Mutations in a minibinder against an acyl-CoA thioesterase

The target was an acyl-CoA thioesterase from Nevskiaceae.

Target sequence: MPLGTEGTRPQDYRYWADERVRFYDLDLMGHVNNVAYTIYAESGRAAFLRHIGFWTETGARQNVIARLEIDYRQELKYPNELRVGINVQRMGGSSFVLGVGIFAGEVCVATARATLVRFDGQTRKALALTEDERATLAPYLATPA

Starting binder sequence: SEPTEEDVEINRKLAREAAKDVGLPIEKDYPNKDIVMEKSPETGGYRLRFTPKALARSFFARQ

Predicted structure:
């Protein structure tokens, strides 16, 4: 099996957010800097979490990122319209893993993985995913049943 | 602002517990920096992994 092909196809993703390369994202050499890729990935994760009702500015049920990694695959230039794909790769008792793919057309320019924990900011403790939350996440699972 | 040592330790604990919870490898060491540049086992190329210190800053700075 070829290495590095997981998450590089648009059909690997279940939710899509639009993004774009901004002129401000360029370094002095005219390439999109590495920080901008993390911002595109964060923007897509935020859009997804708001879409499913997991993103609130306040409240007892928040998300803490416990692990974050990003693989750079292709360089980006300006201008470029991007699509950010999101899927759910895994669910645990209190945690879930989001996969992220950043695409320029059909080309995957980066993939990321974020492990999130449902968290009570007051008690500073992890919260179990409720059955409703699990049901909300289930349609976005990456892996066929 | 900089996270407290307690905030960073909360994030380290969450990272270990979450890795176990979702069945992913548990990190043994967290260097005293925000980002680790490393060879990706998935692509063989370059990837960034954010440390609990960096993630604690992001979460607690938003509050």
């Amino acid at each position: 099996m070829p290495l590095g092909t997981e998450g590089t196809r648009p059909q690997d993703y279940r939710y899509w957010a639009d993004e774009r390369v901004r002129f401000y994202d360029l370094d002095l050499m005219g390439h999109v800097n590495n920080v901008a890729y993390t911002i595109y990935a964060e923007s897509g994760r935020a859009a997804f979490l708001r879409h499913i009702g997991f993103w609130t500015e306040t409240g007892a049920r928040q998300n803490v990122i416990a692990r974050l990694e990003i693989d750079y695959r292709q360089e980006l230039k300006y201008p470029n319209e991007l699509r950010v794909g999101i899927n759910v790769q895994r669910m645990g008792g209190s945690s879930f893993v989001l996969g992220v793919g950043i695409f320029a057309g059909e080309v995957c320019v980066a993939t990321a993985r974020a492990t999130l924990v449902r968290f009570d900011g007051q008690t500073r403790k992890a919260l179990a995913l409720t059955e409703d939350e699990r049901a909300t996440l289930a349609p976005y699972l990456a892996t066929p049943a | 602002s900089e996270p407290t040592e307690e905030d960073v330790e909360i994030n380290r604990k969450l990272a270990r517990e979450a890795a176990k919870d979702v069945g992913l490898p548990i990190e043994k060491d967290y260097p005293n920096k925000d980002i680790v540049m490393e060879k990706s086992p998935e692509t063989g190329g370059y990837r960034l992994r954010f440390t609990p210190k960096a993630l604690a800053r992001s979460f607690f700075a938003r509050q």

All structures and binding effects described here were predicted by computation, and none was measured experimentally.

The first candidate combined Asp21→Lys and Val22→Phe in the binder's first helix and was predicted to be very harmful. In the parent sequence, Asp21 hydrogen-bonded to the backbone of target Gly93, Ser94 and Ser95, while Val22 lay against target Arg90, Ser95 and Val97. Lysine cannot accept those hydrogen bonds, and phenylalanine may have been too bulky. The candidate could not be placed reliably, and neither mutation could be singled out.

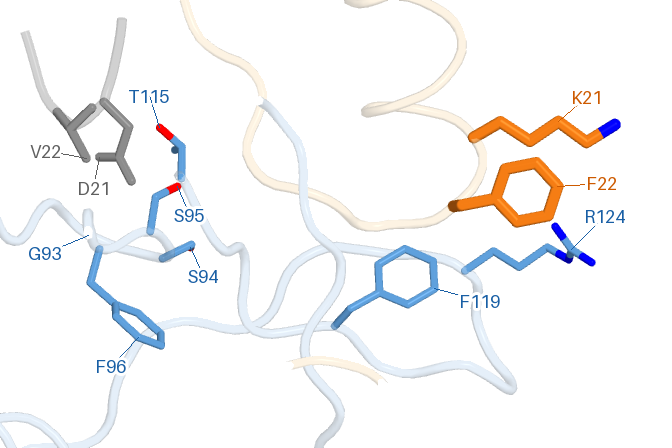
Val22→Phe and Asp21→Lys on the parent's pose near target Gly93, Ser94 and Ser95, with old side chains gray, new ones orange and target residues blue. Each close-up shows one of several predicted models, with close polar atoms joined by dashes; the text goes by what most predictions agree on, which may be fewer bonds.

Leu24→Gly, Glu42→Val and Phe50→Asp together were also predicted to be very harmful, leaving no dependable model of the complex. Binder Phe50 had rested on target Thr38 and Leu68 while pairing with the Leu68 backbone, so a carboxylate there probably sat poorly. However, the candidate also gave up the salt bridge from binder Glu42 to target Arg113 and the light contact of Leu24 with target Val97 and Thr115.

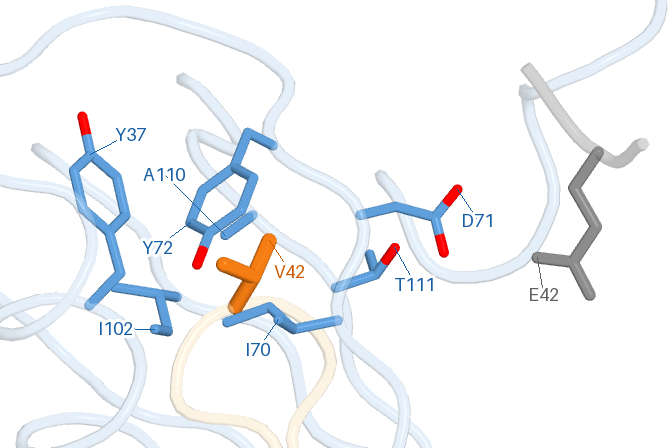
Glu42→Val overlaid on the parent's pose, with target Ile70, Asp71 and Tyr72.

The next candidate carried Asp21→Thr, Val22→Leu and Glu42→Trp, and the predicted effect was severely harmful. Its position on the target was uncertain, so only the old contacts offered clues. Threonine probably could not reproduce the aspartate's hydrogen bonds to the target's Gly93 loop, leucine needed more room than valine, and tryptophan removed the charge that paired with target Arg113.

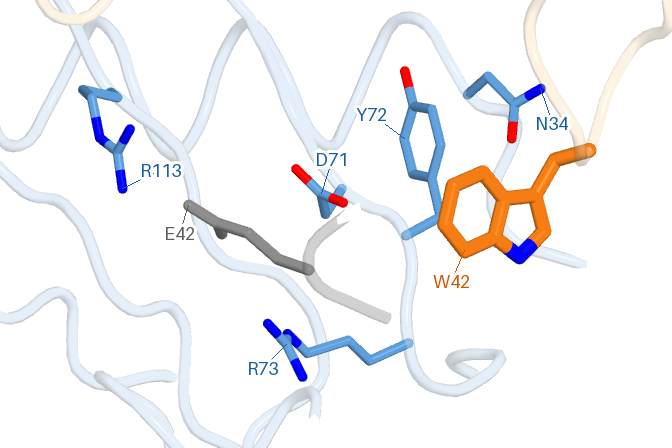
Glu42→Trp on the parent's pose, near target Asp71, Arg73 and Arg113.

Phe59→Gln, alone in the binder's second helix, was predicted to be very harmful. The phenyl ring had covered target Val64 and Phe119, a hydrophobic patch shared with binder Leu14. With glutamine, no convincing bound arrangement emerged, suggesting that a flexible polar amide was a poor substitute for a broad nonpolar face.

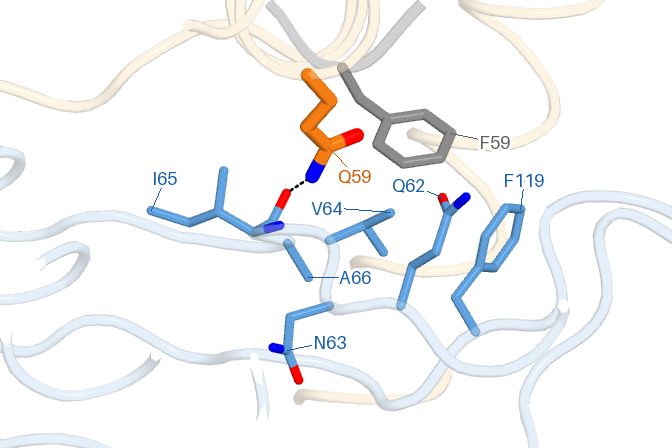
Phe59→Gln beside target Gln62, Val64 and Phe119.

In the loop between the binder's strands, Glu42→Asn was predicted to be harmless, with no gain, and was not kept. The glutamate had formed a salt bridge with target Arg113 but also sat near the negative charge of target Asp71. Asparagine hydrogen-bonded to Asp71 instead, and its backbone bonded to that of target Gly4. The lost attraction may have been balanced by these bonds and by relief of the repulsion.

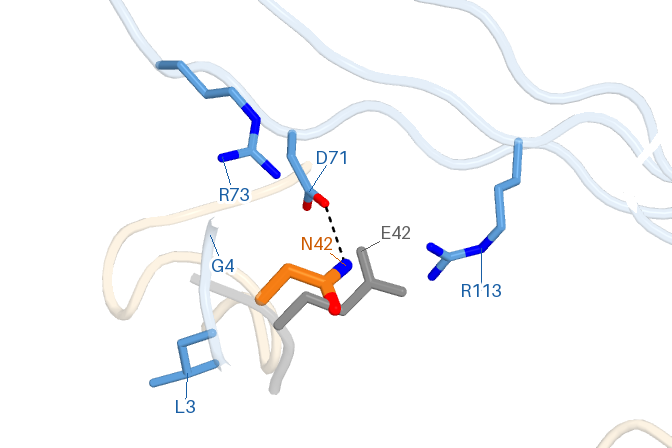
Glu42→Asn among target Gly4, Asp71 and Arg113.

A harmful effect was predicted for Asp21→Ser. Serine kept a hydrogen bond to target Ser95 but lost those to the backbone of Gly93, Ser94 and Ser95. New packing between binder Ile10 and target Phe119 did not compensate. A carboxylate can accept bonds from several backbone amides at once, and the short, neutral hydroxyl apparently could not fill that role.

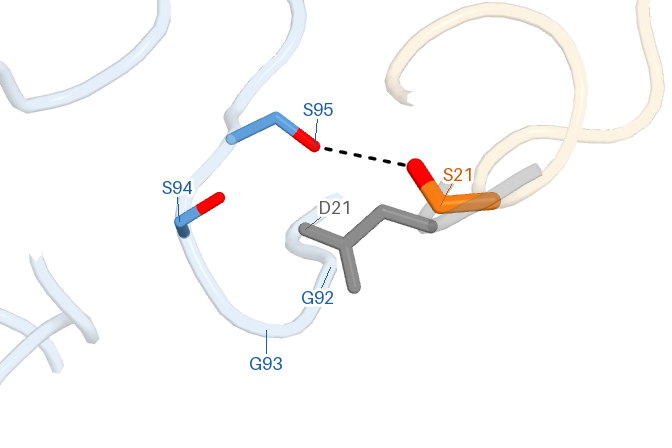
Asp21→Ser beside target Gly92, Gly93, Ser94 and Ser95.

Phe50→Ile with Arg62→Tyr was predicted to be harmless, and the parent sequence stayed unchanged. Isoleucine preserved both the backbone pairing and the packing with target Leu68, though it no longer reached Thr38. Tyrosine only grazed the target's Glu42, with which the arginine had formed a salt bridge. Neither the ring at binder position 50 nor that bridge seemed indispensable, although the two effects could have offset each other.

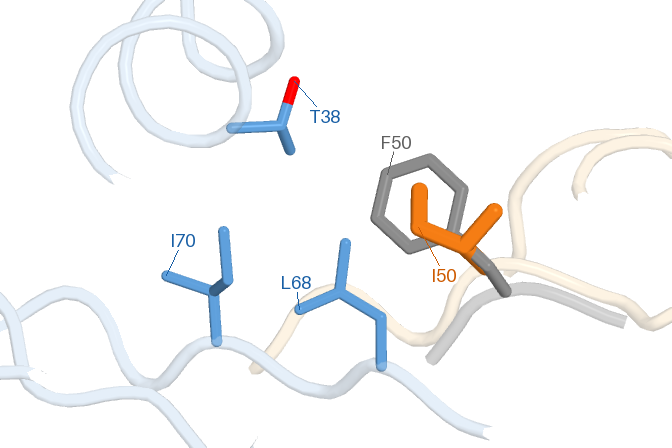
Phe50→Ile with target Thr38, Leu68 and Ile70.

Gly23→Asp, just after the binder's first helix, was predicted to be helpful and entered the parent sequence. Both residues hydrogen-bonded to target Arg90 through their backbone. A negative charge near that arginine may have been favorable, but no salt bridge appeared. Binder Ile10 gained packing against target Phe119, as it had with the harmful Asp21→Ser, so the contacts did not clearly explain the improvement.

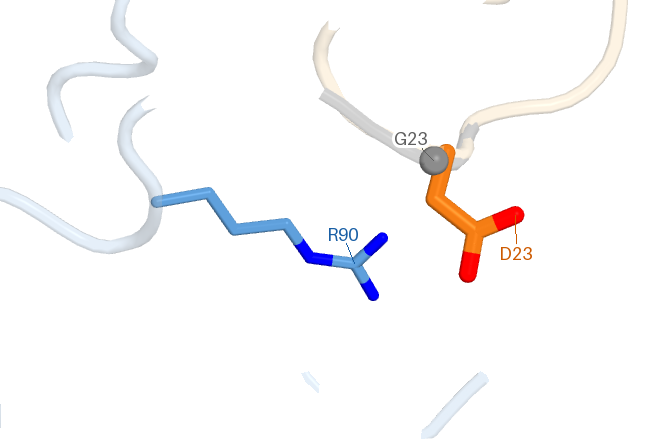
Gly23→Asp next to target Arg90.

On this new parent sequence, Asp21→Lys, Leu48→Met and Arg62→Phe were predicted to be strongly harmful, and the complex could not be modelled with confidence. Binder Leu48 had paired with the backbone of target Ile70 and leaned on Tyr72, while Arg62 had bridged to target Glu42. Loss of the Asp21 hydrogen bonds was a likely contributor, given the serine result, but the other mutations could have added to the damage.

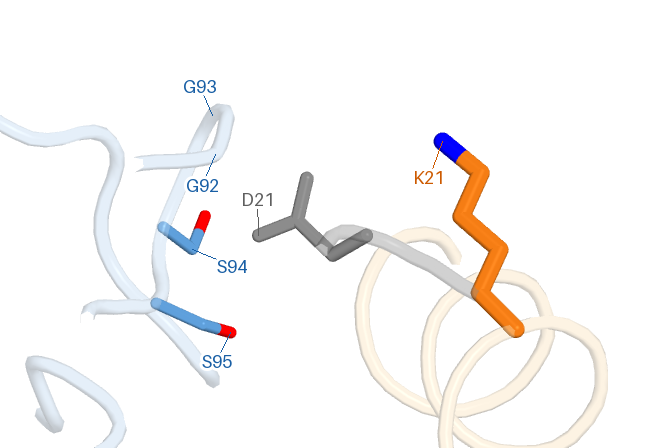
Asp21→Lys superimposed on the parent's pose, beside target Gly92 through Ser95.

The pair Glu27→Gln and Ile35→Arg was predicted to be helpful, and both were carried forward. In the binder's loop, Gln27 still lay against target Arg67 but exchanged the salt bridge to it for a hydrogen bond to target Glu69. On the first strand, Arg35 brushed target Val35, where isoleucine had made no lasting contact. Binder Leu24 also settled against Arg67, and binder Arg47 no longer sat close to that like charge. The benefit may have come from this rearrangement, though neither mutation was tested alone.

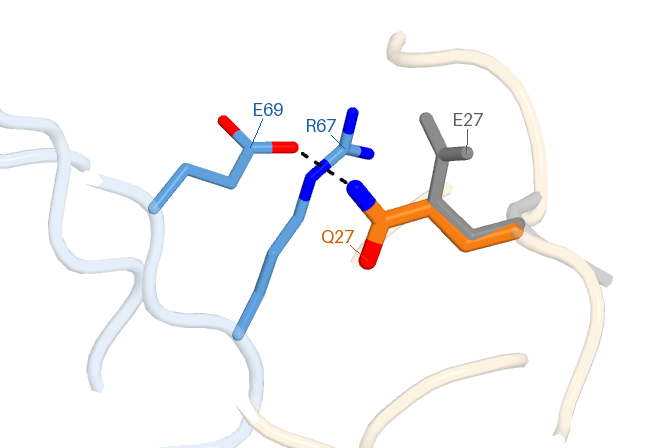
Glu27→Gln with target Arg67 and Glu69.

Asp7→Glu, Asp23→Gly and Tyr46→Pro were jointly predicted to be helpful and became the parent sequence, restoring the original glycine. The contacts offered little explanation: binder position 7 kept its salt bridge to target Arg124, position 23 its backbone bond to target Arg90, and position 46 its backbone pairing with target Tyr72. Proline might have stiffened the binder's second strand in a suitable shape, but its contribution was not isolated.

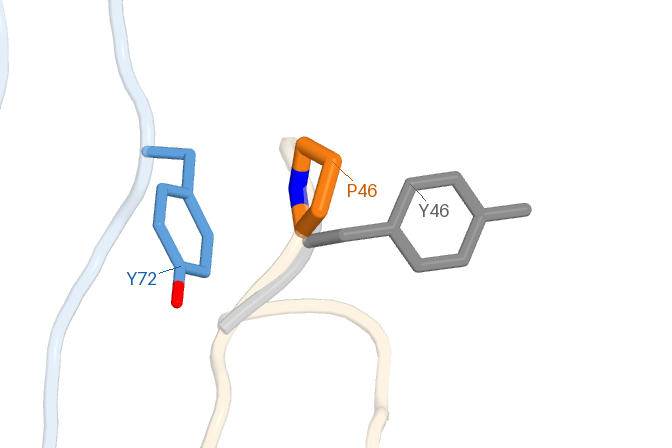
Tyr46→Pro opposite target Tyr72.

By itself, Val22→Asp was predicted to be very harmful. Valine had fitted against target Ser95 and Val97, with its backbone bonded to Arg90, whereas the aspartate candidate had no well-defined placement. Stripping water from a carboxylate to press it against a partly nonpolar surface was probably costly, particularly next to the binder's own Asp21.

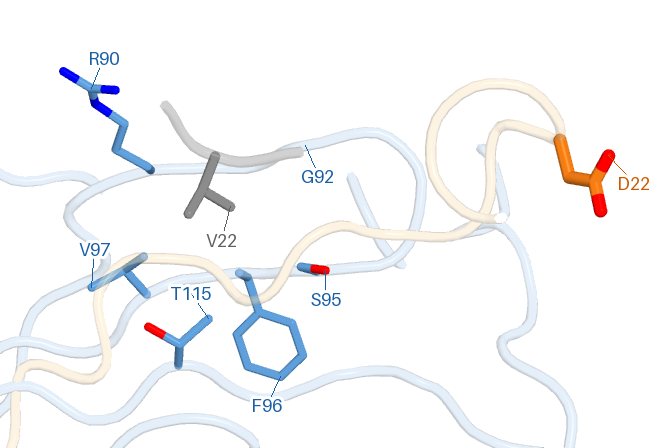
Val22→Asp on the parent's pose, with target Arg90, Ser95 and Val97.

Phe59→Tyr was predicted to be harmless but brought no advantage and was not retained. The ring still covered target Val64 and Phe119, and the tyrosine added packing and a hydrogen bond to target Gln62. Set beside the glutamine result, this suggested that the nonpolar ring was what mattered and that a hydroxyl at its edge was simply accommodated.

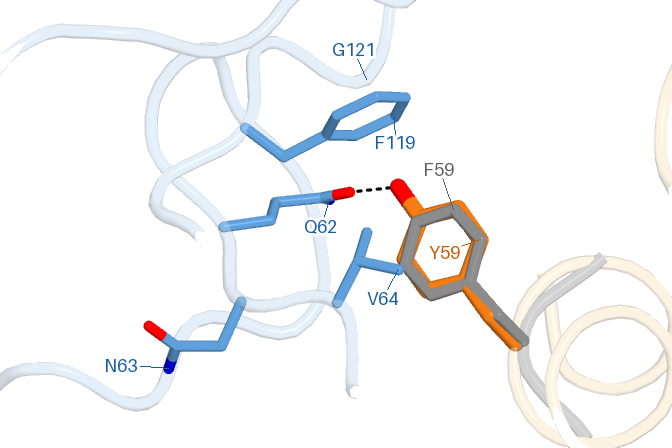
Phe59→Tyr against target Gln62, Val64 and Phe119.

For Ala18→Gly, Leu24→Glu and Glu42→Asp, the combined prediction was very harmful, with no trustworthy binding geometry. Binder Ala18 had lightly touched target Ala66, Ser95, Thr115 and Val117, and glycine may have both left a gap and loosened the first helix. Glutamate replaced the leucine that lay along target Arg67, while the shorter acid at binder position 42 may have reached target Arg113 less easily. These effects could not be separated.

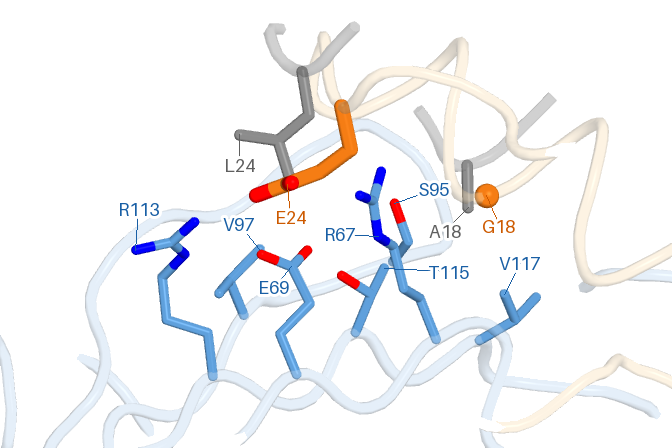
Leu24→Glu and Ala18→Gly near target Arg67, Val97, Thr115 and Val117.

Another candidate brought together Ala15→Gly, Ala18→Glu and Leu24→Met and was predicted to be highly harmful. Both binder alanines had faced the target's sheet near Ala66, and Leu24 had rested on target Arg67. Glutamate probably fitted badly in the space of a methyl group, and glycine may have weakened the helix. Without a reliable complex, these remained inferences, and methionine could not be excluded as a cause.

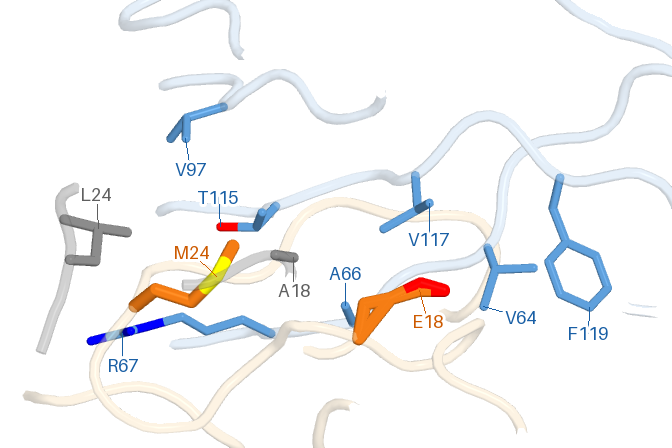
Leu24→Met and Ala18→Glu laid onto the parent's pose, with target Ala66, Arg67, Thr115 and Val117.

Asn11→Ile, in the binder's first helix, was predicted to be helpful and was adopted. Asparagine had hydrogen-bonded to the backbone of target Ile65, whereas isoleucine made only glancing contact with Val64 and Ile65. Elsewhere, binder Leu14, Ala15 and Leu24 gained packing against target Val117, Ala66 and Arg90, respectively, and binder Glu7 lost its salt bridge to target Arg124. The nonpolar residue seemed to let the helix seat more snugly, outweighing the polar contacts it cost.

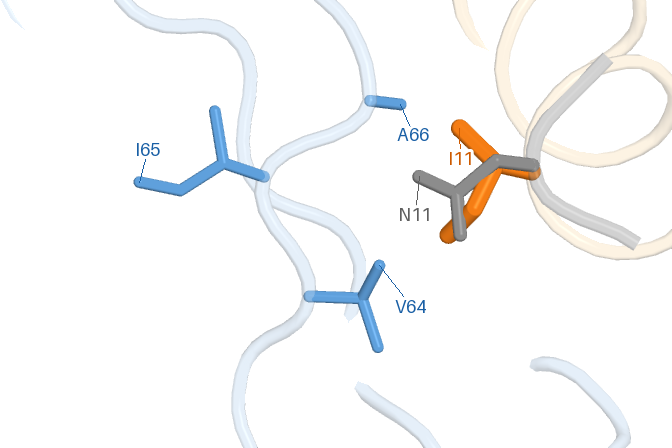
Asn11→Ile beside target Val64, Ile65 and Ala66.

The prediction for Ala61→Gln in the binder's second helix was neutral, and the parent sequence was kept. Neither side chain engaged the target consistently. A hydrogen bond from binder Gln63 to target Gln62 disappeared without evident cost, which suggested that it contributed little.

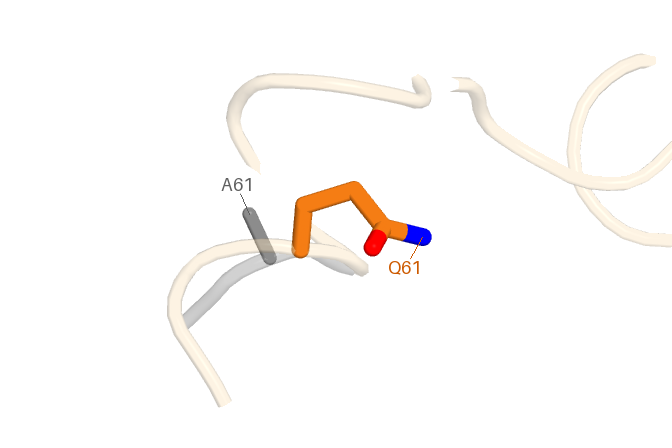
Ala61→Gln, with no target residue near enough to be drawn.

Glu42→Ile was predicted to be harmless, without improving on the parent sequence. Isoleucine rested against target Gly4, giving up both the attraction to target Arg113 and the repulsion from Asp71. As with asparagine, the exchange appeared roughly even, so this binder position did not seem to need a charge.

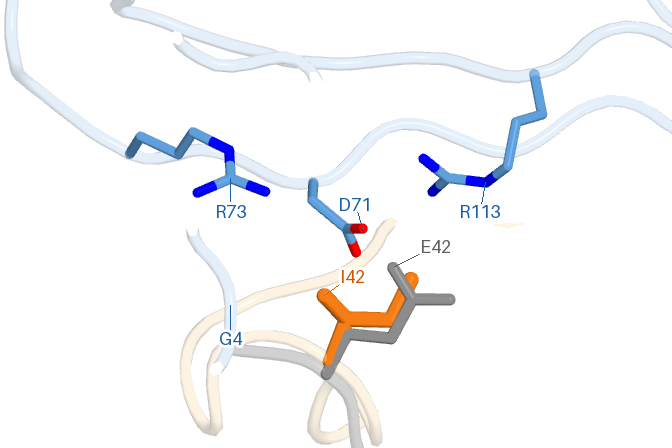
Glu42→Ile near target Gly4, Asp71 and Arg113.

Near the binder's amino terminus, Glu6→Asp was predicted to be harmless and was not taken forward. Glutamate had only skimmed target Arg124, and the shorter aspartate made no persistent contact. The charge was conserved, and there was apparently little interaction to lose.

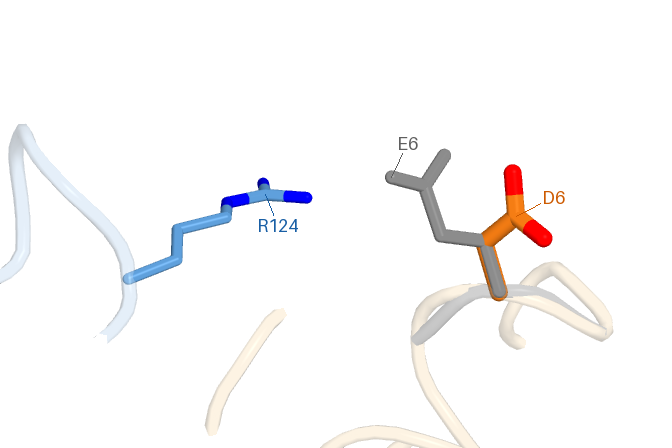
Glu6→Asp with target Arg124.

The best design overall was the candidate that introduced Asn11→Ile, which also carried Asp7→Glu, Glu27→Gln, Ile35→Arg and Tyr46→Pro. It was predicted to be far better than the starting binder, and its interface was modelled with confidence.

Final binder sequence: SEPTEEEVEIIRKLAREAAKDVGLPIQKDYPNKDRVMEKSPETGGPRLRFTPKALARSFFARQ

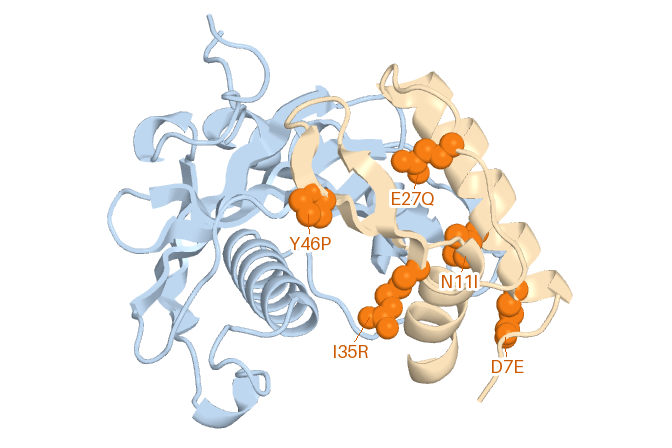
The whole final complex, with the target pale blue, the binder pale orange and side chains that differ from the start as orange spheres.

Against this target, the predictions favored nonpolar coverage of the sheet around Val64, Ala66, Val117 and Phe119. The binder supplied it through Ile10, Ile11, Leu14, Leu55 and an aromatic ring at position 59, either phenylalanine or tyrosine. They also favored aspartate at binder position 21 to hold the target backbone from Gly93 to Ser95, with a compact hydrophobic valine beside it at 22. Binder positions 46, 48 and 50 paired backbone to backbone with target Tyr72, Ile70 and Leu68, and either phenylalanine or isoleucine suited position 50. Around target Arg67 and Glu69, the preferred designs had leucine at binder position 24 and glutamine at 27.

The predictions argued against replacing binder Asp21, putting an acid at 22 or exchanging the ring at 59 for a polar amide. Larger residues at 22, acids at 18, 24 or 50, and glycine in place of the small helical alanines at 15 and 18 also looked risky, though these appeared only in combinations. Binder positions 6, 42 and 61 tolerated the single mutations tried, with no predicted gain.